Designing a nanobody against a YlxR domain-containing protein

The surface this nanobody covers on its target, a YlxR domain-containing protein from 16SrX, is built mainly from a strand, the loop that follows it and one face of a helix. Aromatic and aliphatic side chains make up much of the patch, with acidic and basic ones among and around them.

Target sequence: MIKKKLILRTCIASRCILPKEKLIRVVVTRDKLIFIDFDHILLGRGAYFVLTLKNVLLIQKKKILEKKLKTYIPKEIYQKLLEMVQTIEN

Starting nanobody: QVQLQESGGGLVQPGGSLRLSCAASGLTGEVRSSSWYRQAPGKERELVATTDSRFGISQYADSVKGRFTISRDNAKNTVSLQMNSLKPEDTAVYYCNLSTRDRDDINDYWGQGTQVTVSS

This is the structural model for those sequences.
């Protein structure tokens, strides 16, 4: 059984280095499809961040996902992220 | 031992429907994400649909949007993929992928696959 390694990633909004488990991932596939990767199991190039309202708004305003993933990010992705933030608040 | 068992595959005519199911046993922790992948001969495995138990958000590959629906049955601990308006391009082995969280531990599991063939 090989697991339990601490894997760290940079939150693209805050620049803090955190355990992967504390972060949400957005992934781009080979076919240039964008998915929200809740548990870091989807295949593709990913970007990580702490899922908060502040972070989502900053990422959207500064186009941080577009820059990190080097592709267009559909508005639908941002809408879903905002919905997820509202669920966490309660 | 965690085991995933897919079912519901088979041969169907174009325009037909199939419902895939994935039953999980031996799980520890909470099921978080459920996904279906598919792999056609000579092609790489691709994500078809994924859904999250915390947020209830489902996402689909563009090629199946409007035709496929992923759903979860928490009472039976199963995830399903309803496939409507099937096309020959949907022919592939379909794999179930589940993730679980136990505190800070995230693990994922794969089934062995079920064949879907769309042919006249």
């Amino acid at each position: 059984m090989i697991k339990k390694k601490l894997i760290l990633r940079t939150c693209i909004a805050s620049r803090c280095i955190l355990p992967k488990e504390k972060l949400i991932r957005v992934v781009v596939t080979r076919d240039k499809l964008i998915f929200i990767d809740f548990d870091h199991i989807l295949l593709g190039r990913g970007a990580y961040f702490v899922l908060t309202l502040k972070n989502v708004l900053l990422i959207q305003k500064k186009k941080i996902l577009e820059k990190k993933l080097k592709t267009y990010i559909p508005k639908e992705i941002y809408q879903k992220l905002l919905e997820m933030v509202q669920t966490i608040e309660n | 031992q965690v085991q995933l068992q897919e079912s519901g595959g088979g041969l169907v005519q174009p325009g037909g429907s199939l419902r895939l199911s994935c039953a999980a046993s031996g799980l520890t922790g909470e099921v978080r994400s459920s996904s279906w992948y598919r792999q056609a001969p000579g092609k790489e495995r691709e994500l078809v649909a994924t859904t999250d138990s915390r947020f209830g958000i489902s996402q689909y590959a563009d090629s199946v949007k409007g035709r496929f629906t992923i759903s979860r049955d928490n009472a039976k601990n199963t995830v399903s993929l309803q496939m409507n308006s099937l096309k020959p391009e949907d022919t592939a082995v379909y794999y179930c992928n589940l993730s679980t969280r136990d505190r800070d531990d995230i693990n994922d599991y794969w089934g062995q696959g079920t064949q879907v063939t769309v042919s006249s």

All structures and binding outcomes here are computed, and none has been measured. Residues are numbered sequentially along each chain, with no antibody numbering scheme.

At the start, the binder's CDR2 lays Phe55 against target Phe38, Met84, Thr87 and Ile88. Residues from CDR1 and CDR3 gather around target Asp39 and Ile41, while the binder's framework meets the strand. Each trial mutates the parent sequence, meaning the best design so far, and is compared with it.

Is the D52M variant a stronger binder? No, it is predicted to be weaker. Binder Asp52, in CDR2, rests on target Phe38, close to the like charge of target Asp39. Methionine removes that repulsion and also reaches target Ile36 and Met84, but binder Ser33 and Ser99 each lose a hydrogen bond to Asp39, and binder Ile57 leaves Phe38. The longer side chain may unsettle its neighbours.

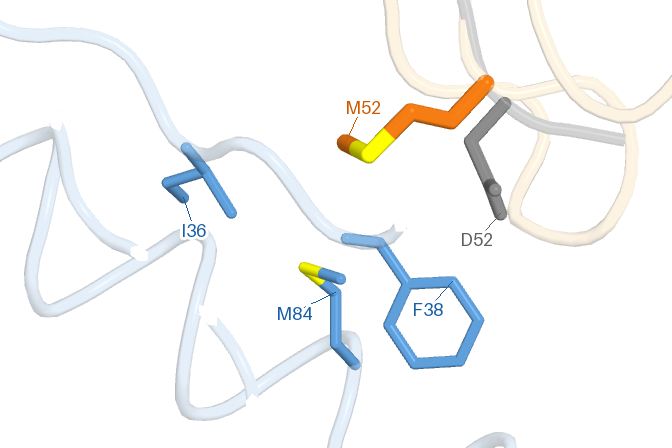
D52M, with the old side chain in gray, the new one in orange, and target Ile36, Phe38 and Met84 in blue. Each close-up shows one of several predicted models, with close polar atoms joined by dashes; the text counts only contacts that most of the models share.

Would D52A+I57L hurt the binder's grip on the target? Yes, it is expected to weaken binding. In CDR2, Ala52 still touches target Phe38, while Leu57 trades that ring for target Ile36. Binder Arg54 gains contact with Phe38, but binder Ser99 and Ile106 let go of target Asp39. Either mutation could be responsible.

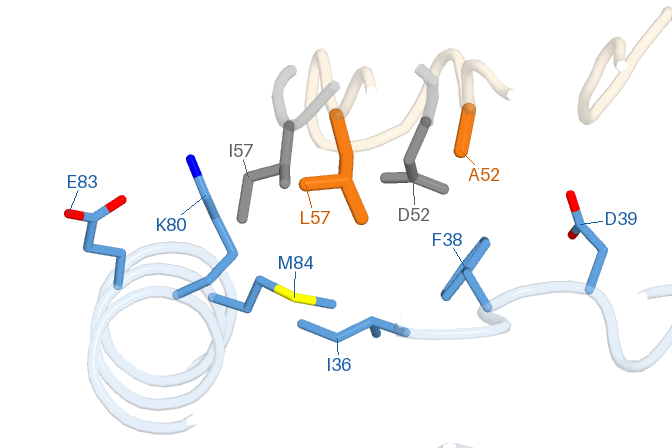
D52A+I57L among target Ile36, Phe38, Asp39, Lys80 and Met84.

What is the call on T50M+R54L: keep, cut or indifferent? Indifferent; predicted binding is flat, so the parent sequence stays. Of these CDR2 residues, position 50 goes from grazing target Leu42 to resting on target Phe38, while position 54 only skims the helix either way. Losses elsewhere, including binder Tyr37's contact with target Leu43, may offset the new packing.

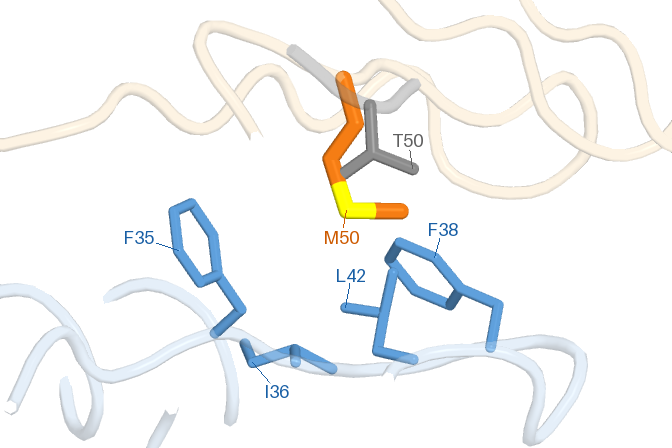
T50M beside target Phe35, Ile36, Phe38 and Leu42.

Would S99A+D105E outcompete the parent sequence for the target? Yes, the prediction is that it would, and it becomes the new parent sequence. In CDR3, Ala99 still lies against target Asp39 and Ile41 but gives up serine's hydrogen bond to Asp39. Binder position 105 has no lasting target contact before or after. Perhaps the serine hydroxyl did not repay the cost of leaving water, but the contacts do not explain the gain, and neither mutation can take sole credit.

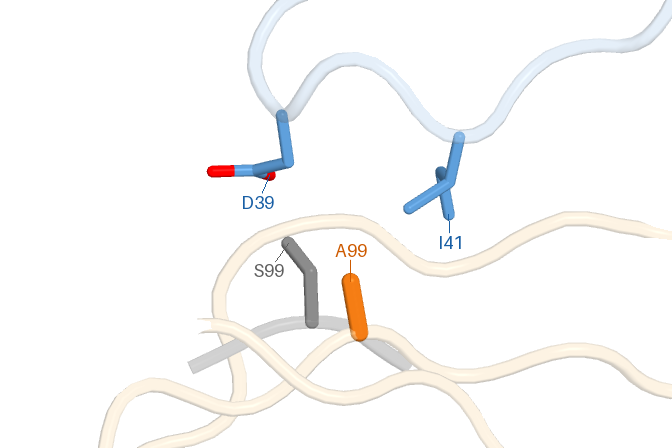
S99A beside target Asp39 and Ile41.

Does S33R make a stronger binder? No, it is predicted to make a far weaker one. Binder Ser33, in CDR1, hydrogen bonds to target Asp39 through both backbone and side chain. Arginine gives this up to reach the backbone of target Ile36 and lean on target Ile41 and Leu42. Its bulk probably fits poorly against this loop.

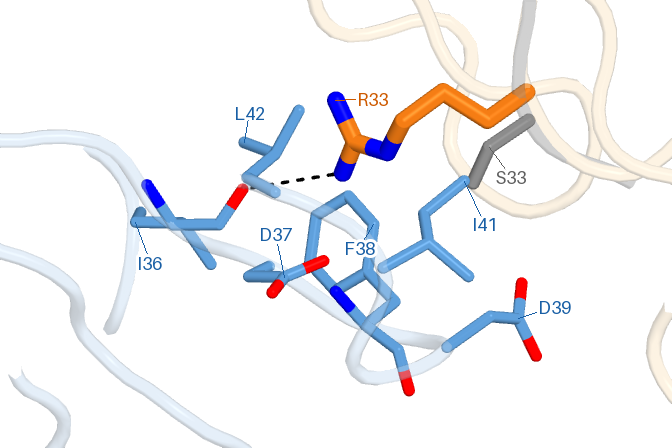
S33R with target Ile36, Asp39, Ile41 and Leu42.

Would F55I loosen the binder's hold? Yes, modelled binding weakens. The ring of binder Phe55 spans target Phe38, Met84, Thr87 and Ile88, whereas isoleucine reaches only Met84. Being hydrophobic seems insufficient here, as a short, branched side chain cannot bridge loop and helix in the same way.

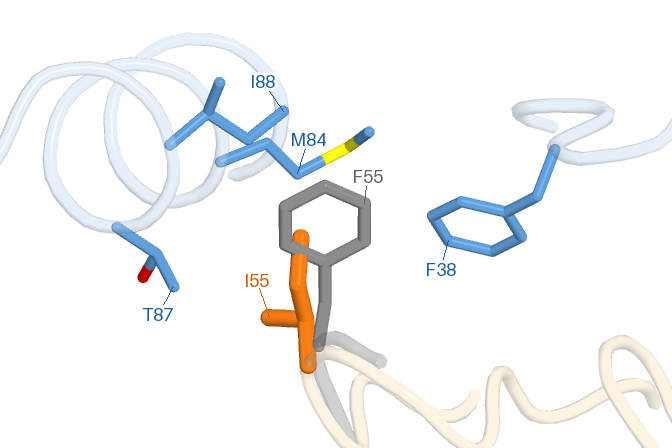
F55I facing target Phe38, Met84, Thr87 and Ile88.

Keep, cut or indifferent on S33R+T50V? Cut; predicted binding is far worse. Binder Arg33 again forfeits the hydrogen bonds to target Asp39, this time touching only target Ile41. Binder position 50 makes no steady contact as either residue, and binder Arg101 comes near the like charge of target Lys4. Given its effect alone, S33R is the likely main cause.

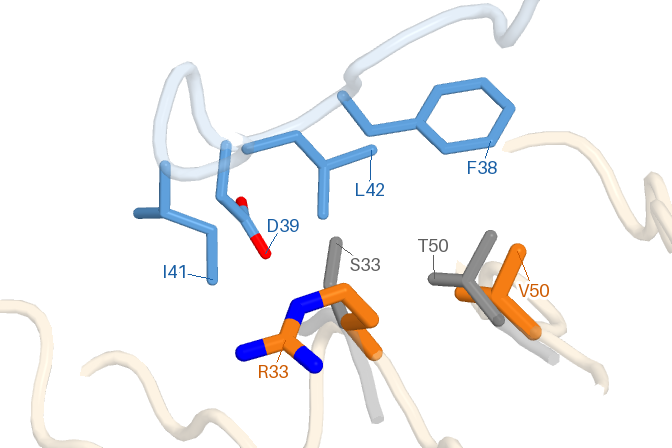
S33R+T50V with target Phe38, Asp39, Ile41 and Leu42.

Would R32K+A99M beat the parent sequence to the target? No, it is expected to lose. In the parent sequence, Arg32 of CDR1 forms a salt bridge with target Asp39, which lysine hardly reaches despite having the same charge. Binder Met99 touches the same residues as alanine, and binder Ser33 loses its backbone hydrogen bond. Shorter reach at 32 or crowding at 99 could account for the result.

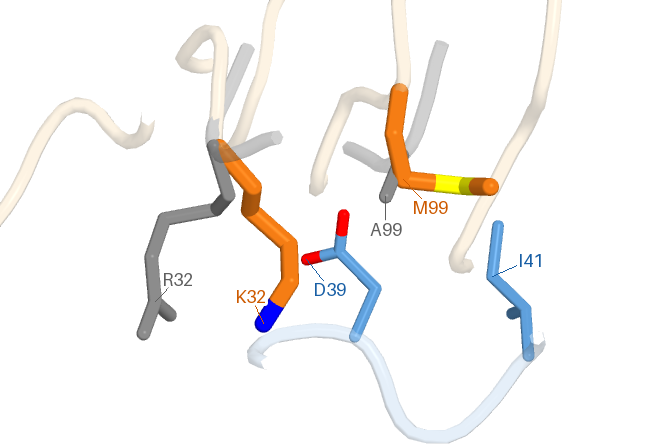
R32K+A99M around target Asp39 and Ile41.

Is the F55N variant a tighter binder? No, its computed binding is far weaker. Binder Asn55 retains target Phe38 but loses Met84, Thr87 and Ile88 on the helix. Binder Arg54 and Asp104 gain salt bridges to target Asp39 and Lys4, respectively, while binder Lys65 loses its bridge to target Glu76. The new charge pairs apparently cannot make up for uncovering the hydrophobic patch.

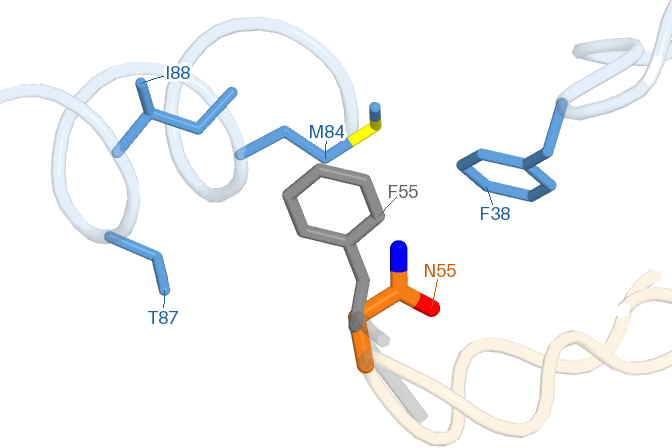
F55N facing target Phe38, Met84, Thr87 and Ile88.

Would D52Q+F55M hurt the binder's grip? Yes, it is predicted to weaken binding greatly. Binder Met55 keeps the ring's partners, and binder Gln52 hydrogen bonds to the backbone of target Ile36, Phe38 and Asp39. Yet binder Ser33 loses its bonds to Asp39, and binder Ile57 again leaves Phe38. The cost may come from extra length at 52, a flexible chain replacing a flat ring at 55, or both.

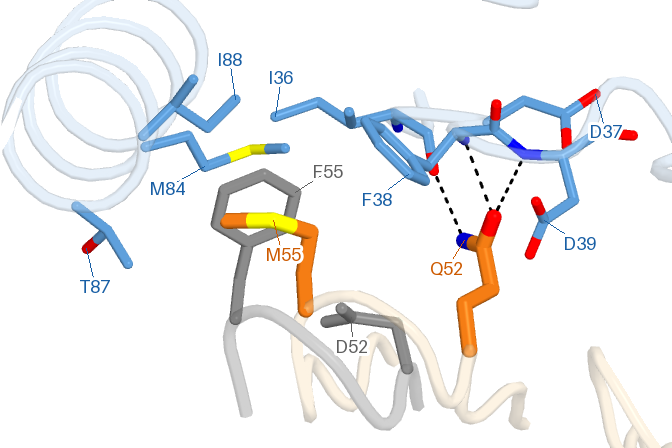
D52Q+F55M among target Ile36, Phe38, Asp39, Met84, Thr87 and Ile88.

What is the call on S33H: keep, cut or indifferent? Cut; modelled binding worsens sharply. Binder His33 still hydrogen bonds to target Asp39 and presses against it and target Ile41, although the backbone bond is gone. Since histidine keeps a polar link and still fares poorly, as arginine does, size looks like the shared problem.

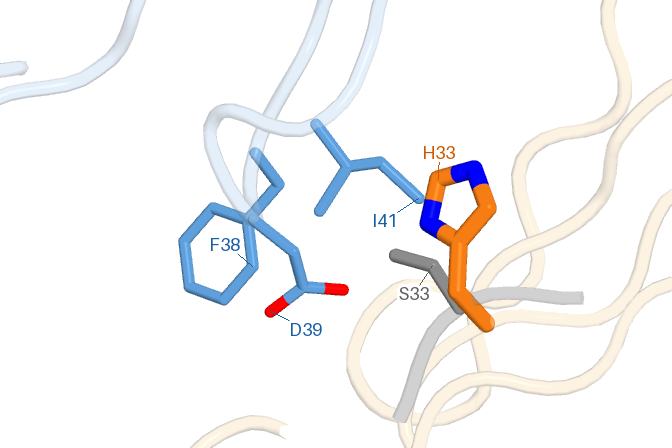
S33H beside target Phe38, Asp39 and Ile41.

Would N97F+I106Y outcompete the parent sequence? Plausibly not; they are predicted to be evenly matched, and the parent sequence stays. In CDR3, Phe97 settles against target Asp39 and Ile41, where asparagine only brushed Ile41. Binder position 106 goes from grazing Asp39 to having no stable contact, and binder Ser33 loses its backbone bond. Gains and losses may cancel.

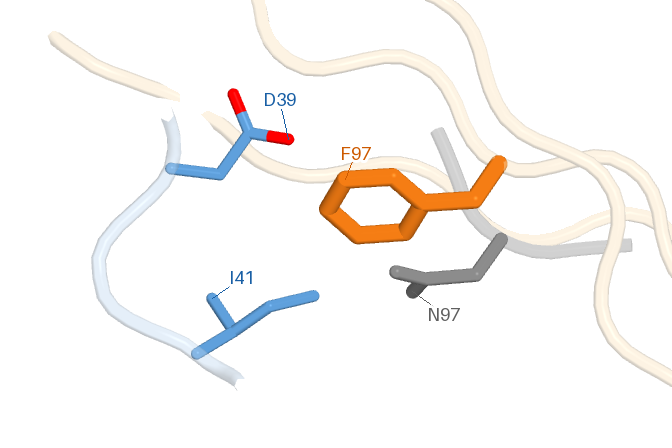
N97F beside target Asp39 and Ile41.

Is the D108S variant a stronger binder? No, it is predicted to bind about as well, and is not carried forward. Binder Asp108, in CDR3, rests against target Ile41, which the shorter serine scarcely reaches. Any benefit from removing a charge beside a hydrophobic residue may be offset by the lost contact.

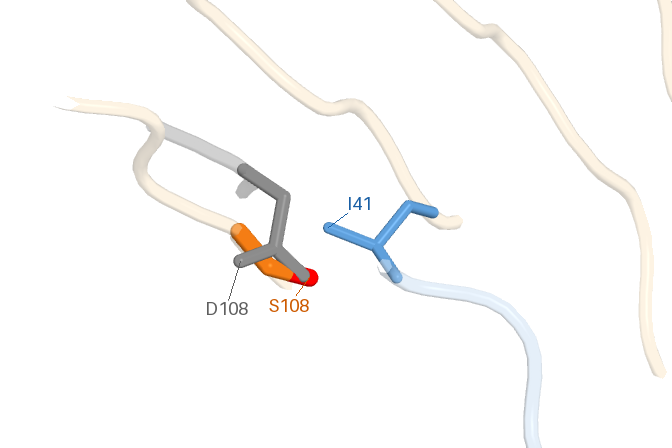
D108S beside target Ile41.

Would I106Y alone weaken the binder's hold? Yes, binding is expected to drop. Binder Ile106 just brushes target Asp39, whereas tyrosine lies against target Lys4 and Glu21, charged residues that may make a poor seat for it. The earlier pairing came out level, so N97F may have compensated, although the tyrosine's contacts differed there.

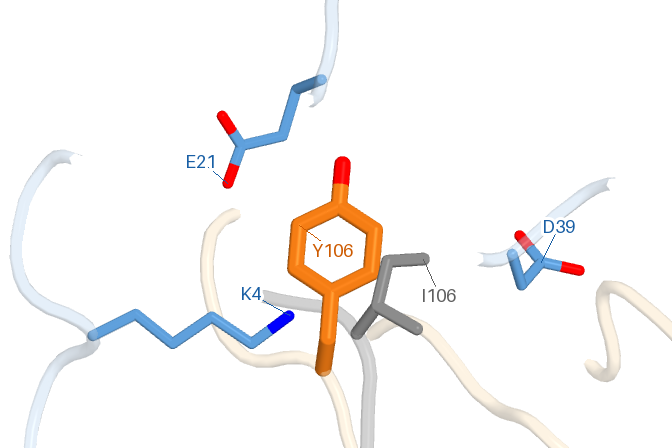
I106Y with target Lys4, Glu21 and Asp39.

Keep, cut or indifferent on R103N+E105V? Indifferent; computed binding is flat, and the parent sequence stands. Neither CDR3 position holds a lasting contact with the target before or after, which probably explains why removing both charges matters little.

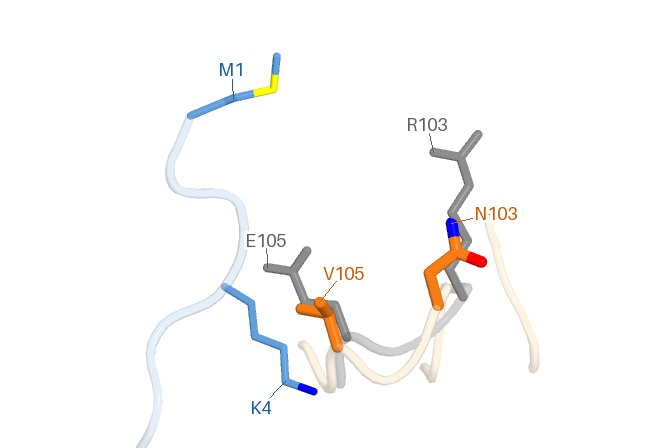
R103N+E105V with target Met1 and Lys4.

Would D108Q outcompete the parent sequence for the target? Yes, it is predicted to, and it becomes the new parent sequence. Binder Gln108 keeps the contact with target Ile41 while shedding the charge. Serine removed the charge without a gain, so neutrality and reach may both be needed. Elsewhere, binder Ile106 returns to target Asp39, and binder Ser33 loses its hydrogen bonds to that residue, suggesting that those bonds are dispensable.

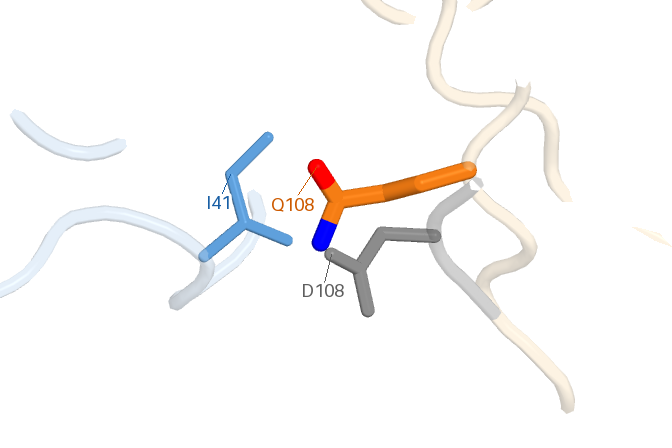
D108Q beside target Ile41.

Does S33T+F55L make a stronger binder? No, the prediction is for a far weaker one. Binder Thr33 hydrogen bonds to target Asp39 and touches target Ile41, both of which serine now only grazes, but binder Arg32 no longer nestles against Asp39. Binder Leu55 holds target Met84 and Thr87 while losing Phe38 and Ile88. Both positions have been sensitive to single mutations, so either could drive the loss.

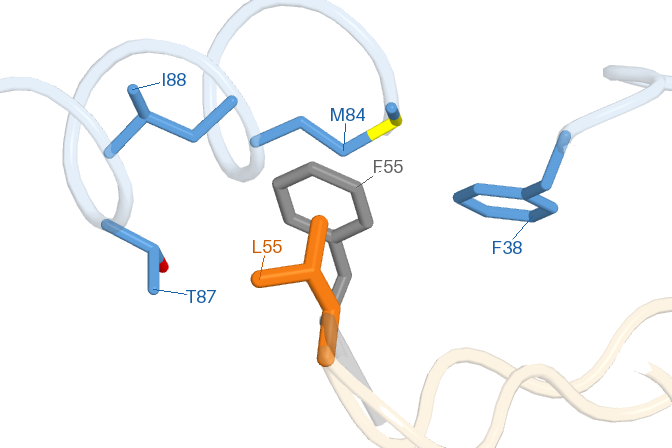
F55L facing target Phe38, Met84, Thr87 and Ile88.

The best design overall carries S99A+D105E+D108Q. It is predicted to bind far better than the starting nanobody, and its interface is modelled with confidence.

Final nanobody: QVQLQESGGGLVQPGGSLRLSCAASGLTGEVRSSSWYRQAPGKERELVATTDSRFGISQYADSVKGRFTISRDNAKNTVSLQMNSLKPEDTAVYYCNLATRDRDEINQYWGQGTQVTVSS

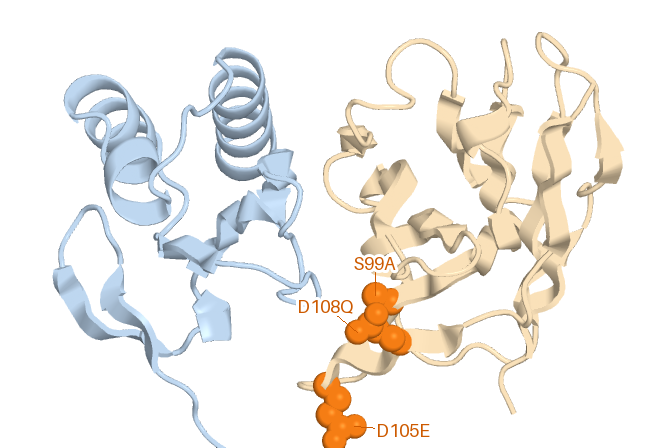
The whole final complex, with the target in pale blue, the binder in pale orange and the side chains that differ from the start as orange spheres.

Against this target, the predictions favor a broad aromatic side chain at binder position 55, where phenylalanine spans target Phe38 and the helix, with Asp52 and Ile57 alongside it. Around target Asp39 and Ile41, they favor a small residue at binder position 33 and the neutral reach of Gln108. They also support keeping binder Arg32 for its salt bridge and adopting Ala99 with Glu105, although those positions were changed only in pairs.

The binder's framework carries much of the remaining modelled interface, through positions no trial tests. Leu47 sits on target Phe35 and Leu42, Gln59 hydrogen bonds to the backbone of target Ile36, and Glu44 and Lys65 pair with target Arg30 and Glu76.

On the binder, the predictions argue against bulk at 33, smaller or polar replacements at 55, longer side chains at 52 and tyrosine alone at 106. Several variants gain contacts and still lose predicted affinity, so a new contact is best judged together with whatever it displaces.